# Side-chain replacements in a nanobody designed against a Tolypocladium carboxymethylenebutenolidase

The surface covered by the binder comprised neighbouring strands, a helix and an adjoining loop of carboxymethylenebutenolidase from Tolypocladium. The binder was a 115-residue nanobody (VHH). All structures and binding changes described here came from computation, and none was measured.

Target sequence: MDDYRPNRTSTTFRRNPPDTALHPLSRTVGPDRVVDEFIFTCTHTLPIPWLLPGIPASRRKLQIPMVAVVNVRGDRLYHEHIWWDQATALRQAGVLPTHVASPEGGMVKLPVAGAECAQLLVDKRPEGSNAMLDPGWADR

Starting nanobody sequence: QVQLQESGGGLVQAGGSLRLSCAASGSVSSKTIMTWYRQAPGKQREWVATMTIDGNLIYASSVEGRFTLSRDNAKNTVYLQMNSLKPEDTAVYYCNLLQGLKDYWGQGTQVTVSS

The two are predicted to dock like this:
Amino acid sequence: MDDYRPNRTSTTFRRNPPDTALHPLSRTVGPDRVVDEFIFTCTHTLPIPWLLPGIPASRRKLQIPMVAVVNVRGDRLYHEHIWWDQATALRQAGVLPTHVASPEGGMVKLPVAGAECAQLLVDKRPEGSNAMLDPGWADR
Amino acid sequence: QVQLQESGGGLVQAGGSLRLSCAASGSVSSKTIMTWYRQAPGKQREWVATMTIDGNLIYASSVEGRFTLSRDNAKNTVYLQMNSLKPEDTAVYYCNLLQGLKDYWGQGTQVTVSS
């Protein structure tokens, strides 16, 4: 029906860094909706309230897989629903530690991928796609 | 390193056609996403069309049915055939290649559609 871009679902999308790009990976068309898989990329040169509220510009590269569901014949709502892994956004922005303290003592490695989650999508033959399932991953 | 060179822009009357080219050179892999964007003065960059890694063609709703992507593998070039052009299509058109999570951009080619 209209603009495919996710920034139509919130006025805060208009505050993206100037080098922001969306890289579509796939599009699925159903009877009443379109589902788009893409990679959101930018350099975090200014705060992005819709993605990282309260986080100052980290100046780091962000490469975040996202899914948008767009209703094309819906029930009067002309909305996009946008899904992404917030943990990778925090990890890539440099504010999410690799380990956290356990309530039982010691440290627990957080099972959060950084930008490699986007690399696995473009590679199509991702070695390490299930690396967190390997015995001993947490000790690495 | 990958270099991209757009060409084929120009001035055309409404209803006319242009074909843009994006030629890639350097260390180009088979695992790339090639995308056309456009930007009119004072507006945000707008996604136009993408050739995915699998070779699928995806278009923005504003251009679907009028614009067509194609590829010449021998020349390592992607084309954007633009038909039924409207004044609203006036913009600088940029080619982007995503390879190995790195963006490569061309310099842009101006398209001007007069009424």

Residues were numbered sequentially along each chain, without an antibody numbering scheme. In the starting model, the nanobody's CDR2 loop lay along target P24 to R27 and reached V122 and K124. CDR1 touched target H23 and D123, while CDR3 met H23, K61, Q63 and the helix bearing A115, A118 and Q119.

Each mutant was built from the best design so far, called the baseline, and compared with it. Replacements always refer to the nanobody.

## 1. T35P and L101Y

The modeled complex suggested that T35P with L101Y greatly loosened binding, and both were discarded. Binder T35 had only grazed target P24, whereas L101 had hydrogen-bonded through its backbone to Q63 and rested against Q63, A115, A118 and Q119. The mutant could not be placed reliably. Tyrosine may have been too bulky beside the helix, or proline may have disturbed the nanobody's fold.

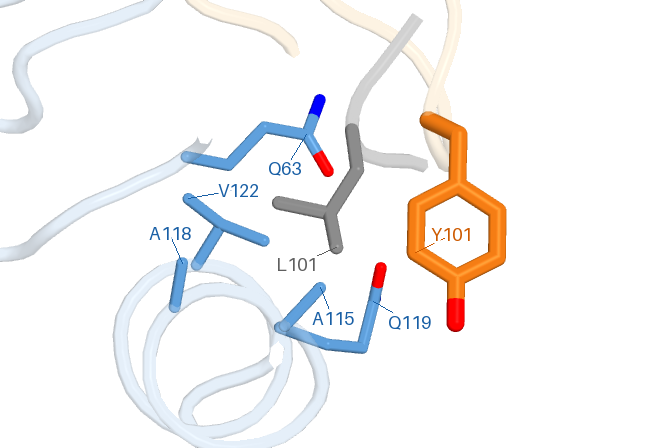
L101Y laid onto the baseline pose near target Q63, A118 and Q119, with the old side chain gray, the new one orange and target residues blue. Only one of the repeated predictions is pictured each time, with dashes for its possible hydrogen bonds; the text goes by what most predictions agree on, which may be fewer bonds.

## 2. T52N and I53L

T52N with I53L was predicted to reduce affinity, so the baseline stood. Binder N52 exchanged threonine's packing against target L25 for a hydrogen bond to the L25 backbone. L53 kept the contact with V122 and added K124, and binder L101 also reached V122. The added contacts may not have repaid the loss of nonpolar packing at L25.

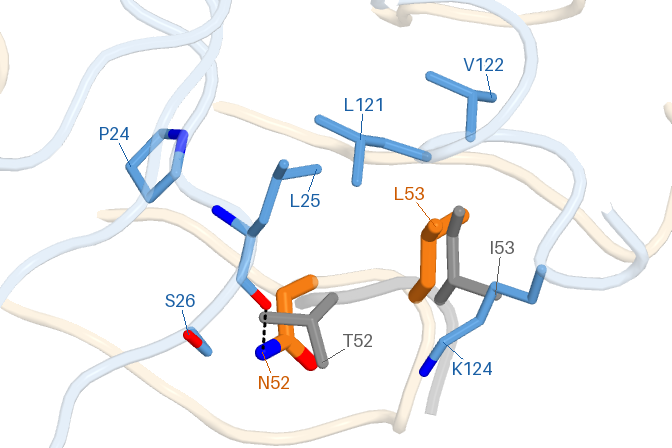
T52N and I53L beside target L25, V122 and K124.

## 3. I53L and L98F

Predicted affinity following I53L and L98F was higher, and this mutant became the baseline. Binder L53 again touched target V122 and K124, while F98 kept leucine's contact with H23 and extended to T41. Elsewhere, binder S61 gained a hydrogen bond to the target D3 backbone, I58 left S26 and W105 left A21. The broad aromatic ring plausibly covered the strand surface better, although its effect was not isolated.

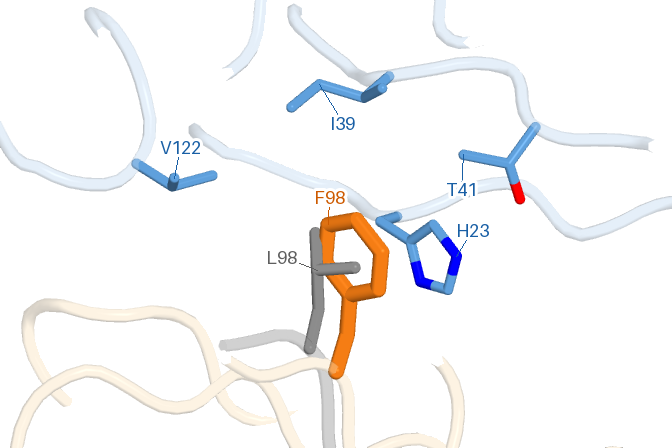
L98F beside target H23, I39 and T41.

## 4. T50N and F98N

Modeling suggested that T50N with F98N loosened binding sharply, and neither was kept. Binder T50 had rested on target P24, and F98 on H23 and T41. No dependable pose emerged, perhaps because polar amides were poor substitutes at these packing sites.

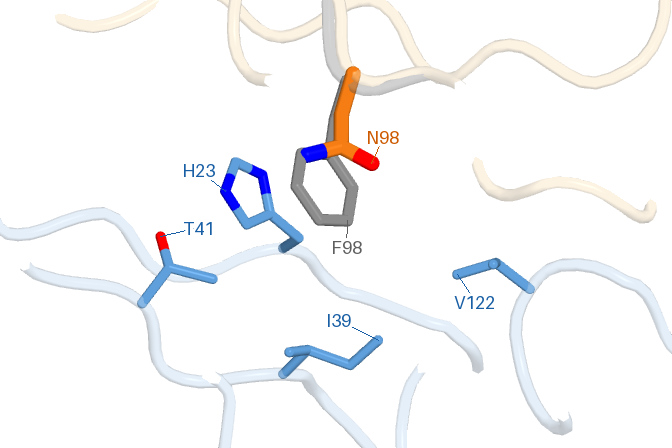
F98N laid onto the baseline pose near target H23 and T41.

## 5. I33E and F98L

I33E with F98L was predicted to reduce affinity greatly and was rejected. Binder I33 had lightly touched target H23, P24 and L25, F98 had covered H23 and T41, and the mutant had no convincing pose. Because leucine at 98 had been tolerated in the starting design, suspicion fell mainly on glutamate, whose charge would sit near nonpolar P24 and L25.

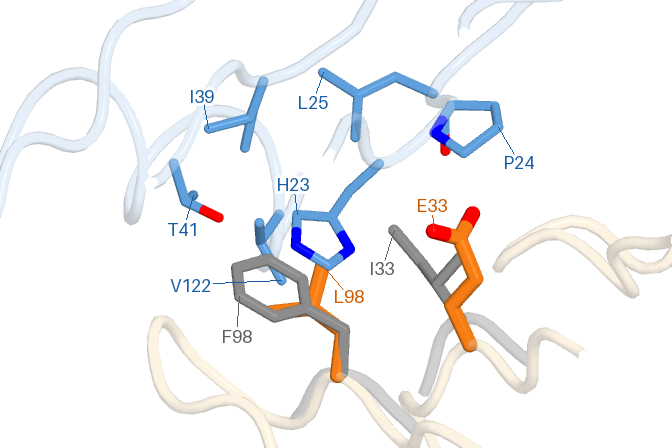
I33E and F98L beside target H23, P24, L25 and T41.

## 6. V28I and F98D

Computed affinity following V28I and F98D was far lower, leaving the baseline unchanged. The model could not settle on a complex. Binder V28 had made no consistent target contact, so the likelier cause was exchanging the ring against target H23 and T41 for a short, charged side chain that is costly to remove from water.

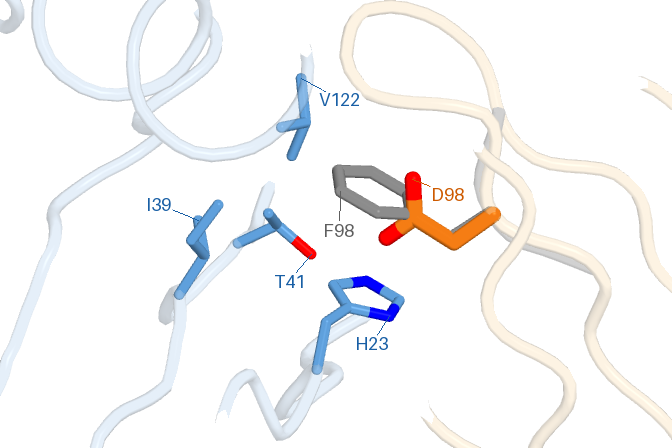
F98D laid onto the baseline pose near target H23 and T41.

## 7. I33L and D54L

The modeled complex suggested that I33L with D54L left binding about the same, and the pair was not adopted. Binder L33 sat more firmly against target H23 and P24. L54 gave up aspartate's salt bridge to K124 but touched S26 and formed a backbone-to-backbone hydrogen bond with L25.

The pose shifted: binder T52 gained contact with P24 and a hydrogen bond to the L25 backbone, and W47 met target Y4. Binder Y37, R45 and S61 lost hydrogen bonds to the backbone of target L22, T20 and D3, respectively. Gains and losses apparently balanced.

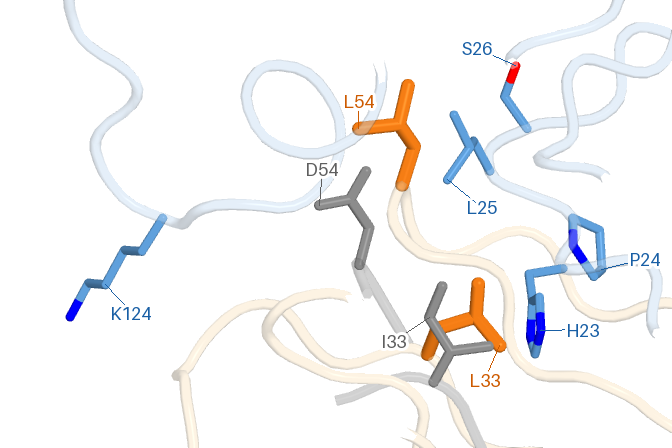
I33L and D54L beside target H23, P24, L25, S26 and K124.

## 8. F98T and L101N

F98T with L101N was predicted to reduce affinity severely and was set aside. Binder F98 had covered target H23 and T41, while L101 had lain against Q63, A118, Q119 and V122. No trustworthy pose remained, consistent with the removal of both hydrophobic supports from CDR3.

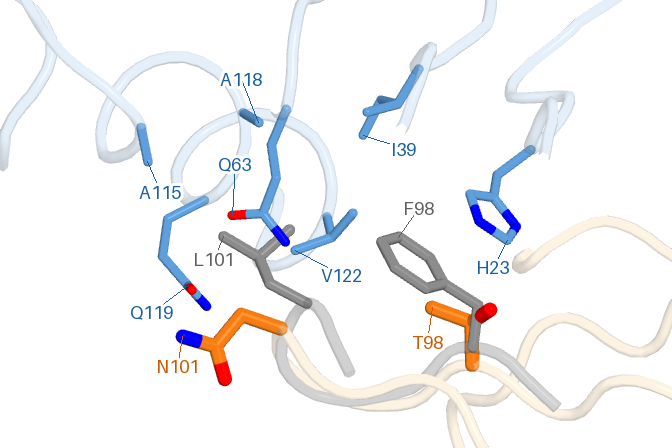
F98T and L101N laid onto the baseline pose near target H23, Q63, A118 and V122.

## 9. I33V and Y59E

Predicted affinity following I33V and Y59E was higher, and both were carried forward. Binder V33 brushed target P24 and L25 but no longer H23. E59 made no lasting contact, whereas Y59 had hydrogen-bonded through its backbone to R27.

The pose shifted, and binder Y37, R45 and S61 lost the same bonds as in mutant 7. Binder T52 gained contact with target P24, and L53 formed backbone-to-backbone hydrogen bonds with P24 and L25. The benefit may have come from this closer pairing of CDR2 with the target strand, since the new side chains' own contacts did not explain it.

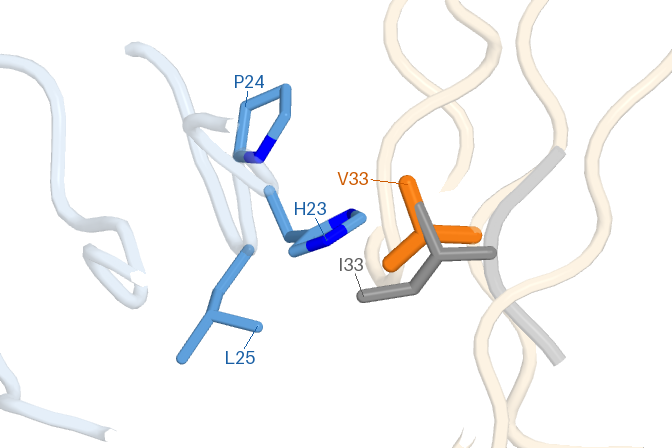
I33V beside target H23, P24 and L25.

## 10. T52S and F98T

Modeling suggested that T52S with F98T loosened binding greatly, so neither was retained. Binder T52 had contacted target P24 and L25, and F98 had spanned H23, I39 and T41. The mutant's placement was uncertain. Losing a methyl group at 52 and the ring at 98 probably left both surfaces poorly covered.

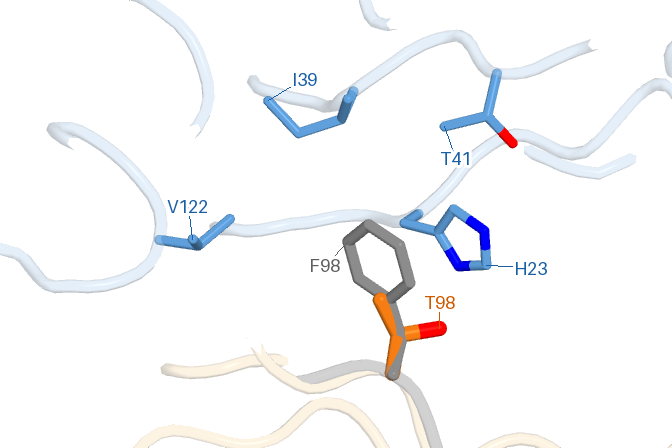
F98T laid onto the baseline pose near target H23, I39 and T41.

## 11. D54Y and N56D

D54Y with N56D was predicted to enhance affinity and became the new baseline. Binder Y54 preserved the backbone bond with target L25 and the contact with S26 that D54 had made in the shifted pose, but lost the K124 salt bridge. D56 kept asparagine's hydrogen bond to the R27 backbone and also pressed against that residue. Binder L53 withdrew from V122 and K124. A negative charge near the arginine may have helped, although the replacements were not tested separately.

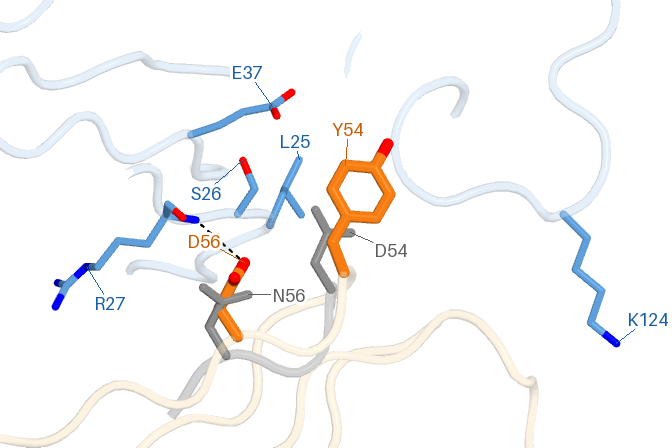
D54Y and N56D beside target L25, S26, R27 and K124.

## 12. Y54P and I58K

Computed affinity following Y54P and I58K was far lower, and the pair was dropped. No reliable complex was obtained. Binder Y54 had paired with the target L25 backbone, and I58 had lain against P24 and R27. Proline lacks a backbone NH and could have disrupted the pairing, while lysine would bring a positive charge near R27.

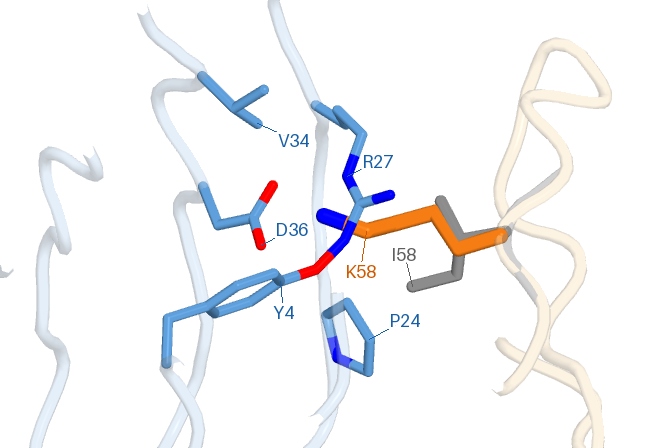
I58K laid onto the baseline pose near target P24 and R27.

## 13. Y54D and F98D

The modeling suggested that Y54D with F98D loosened binding markedly, and the baseline was kept. Binder Y54 had contacted target L25 and S26, F98 had contacted H23 and T41, and the mutant lacked a credible pose. Aspartate at 54 had been accommodated earlier, which pointed to F98D, though it now also lay near the acidic binder D56.

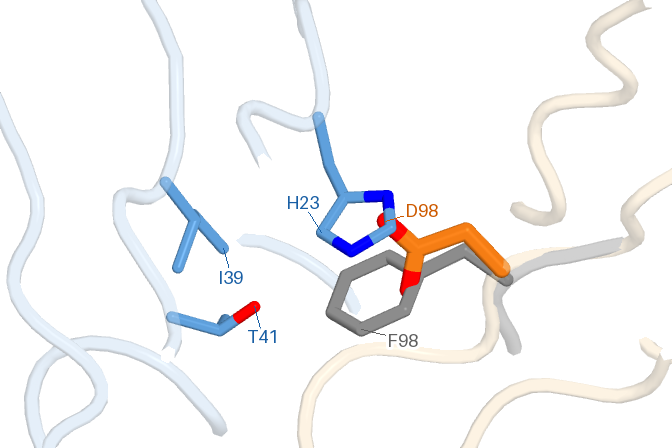
F98D laid onto the baseline pose near target H23, I39 and T41.

## 14. S30D and L53V

S30D with L53V was predicted to reduce affinity greatly and was not carried forward. Binder D30, like serine, only skimmed target K124. V53 retained the packing and backbone bond with L25 but lost the backbone bond with P24, while binder Y54 gained contact with L25. The weakened pairing may have contributed, but such small contact changes did not fully explain the size of the drop.

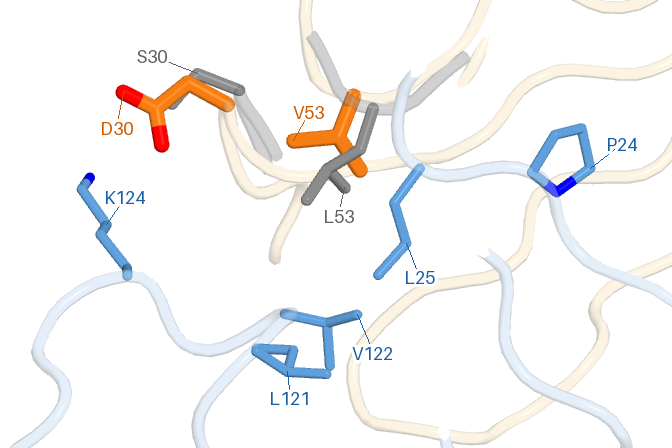
S30D and L53V beside target P24, L25 and K124.

## 15. L53M and I58T

Predicted affinity following L53M and I58T was far lower, and both were rejected. Binder M53 stayed on target L25 and reached V122, but it too lost the backbone bond with P24. T58 kept isoleucine's contact with R27 while leaving P24, and binder Y54 again met L25. Both replacements thus reduced contact with P24, a plausible source of the decline.

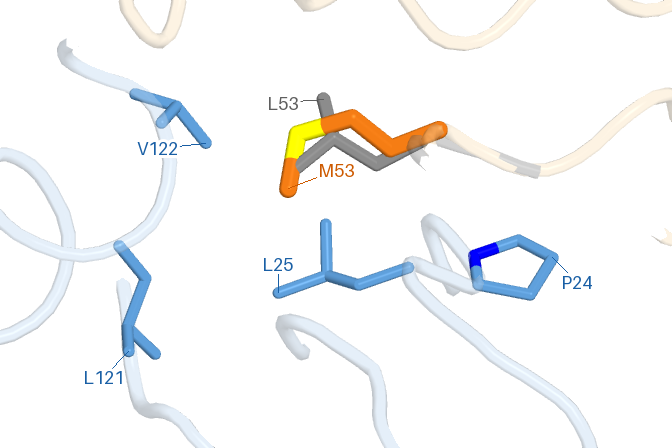
L53M beside target P24, L25 and V122.

## 16. Y54V and D103N

The modeled complex suggested that Y54V with D103N loosened binding, so the baseline remained. Binder V54 kept tyrosine's contacts with target L25 and S26, and N103 added a hydrogen bond to T41 alongside that to H23. Binder R45 regained its bond to the T20 backbone and F98 touched I39, but D56 lost its packing against R27 and L101 left V122. These mixed changes offered no clear explanation.

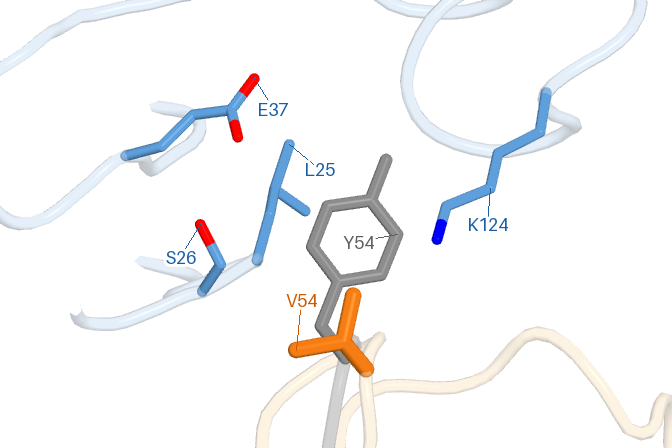
Y54V beside target L25 and S26.

## 17. E59H and F98S

E59H with F98S was predicted to reduce affinity steeply and was discarded. The model gave no secure placement. Binder E59 had lacked a stable target contact, so the more likely cause was serine's inability to cover target H23 and T41 as F98 had.

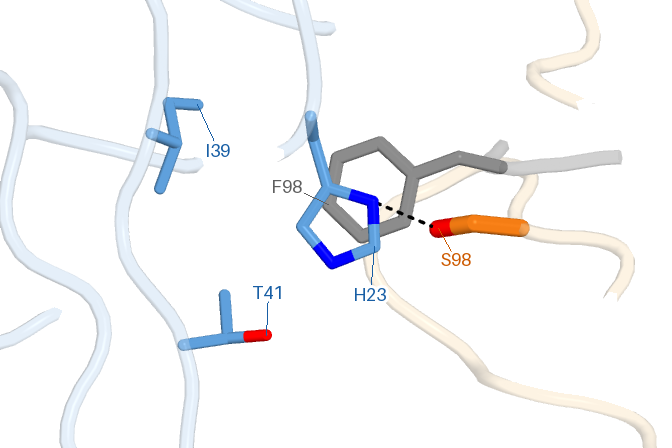
F98S laid onto the baseline pose near target H23 and T41.

## The best design and what the predictions favored

Mutant 11 was the best design overall, carrying I33V, I53L, D54Y, N56D, Y59E and L98F. It was predicted to bind far better than the starting nanobody, with moderate confidence in the modeled interface.

Final nanobody sequence: QVQLQESGGGLVQAGGSLRLSCAASGSVSSKTVMTWYRQAPGKQREWVATMTLYGDLIEASSVEGRFTLSRDNAKNTVYLQMNSLKPEDTAVYYCNLFQGLKDYWGQGTQVTVSS

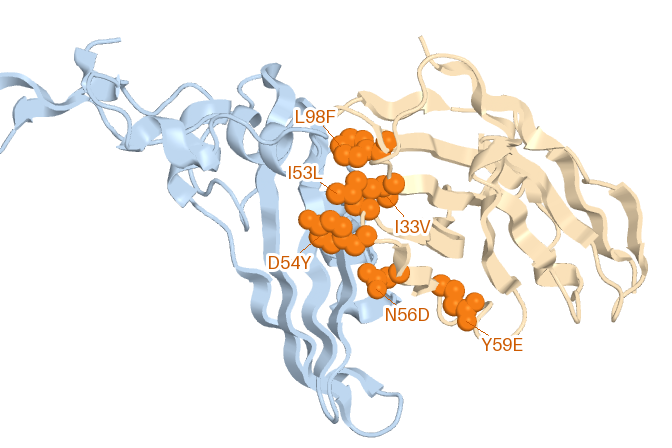
The final complex, with the target pale blue, the binder pale orange and side chains that differ from the start as orange spheres.

The predictions favored a CDR2 paired backbone to backbone with target P24 and L25. Leucine at binder position 53 suited this pairing better than valine or methionine, and T50, T52 and I58 supplied packing around P24. Binder Y54 with D56 was favored along target S26 and R27, and the salt bridge to K124 appeared dispensable.

In CDR3, the predictions favored phenylalanine at 98 over target H23 and T41, leucine at 101 against Q63, A118, Q119 and V122, and D103 hydrogen-bonded to H23. In CDR1, aliphatic residues suited position 33, while K31 remained against target D123.

Because replacements came in pairs, these preferences were inferences. The predictions argued against small polar or charged residues at binder 98, acidic residues at 33, proline at 35 or 54, tyrosine or asparagine at 101, lysine at 58, and changes that pulled CDR2 away from target P24.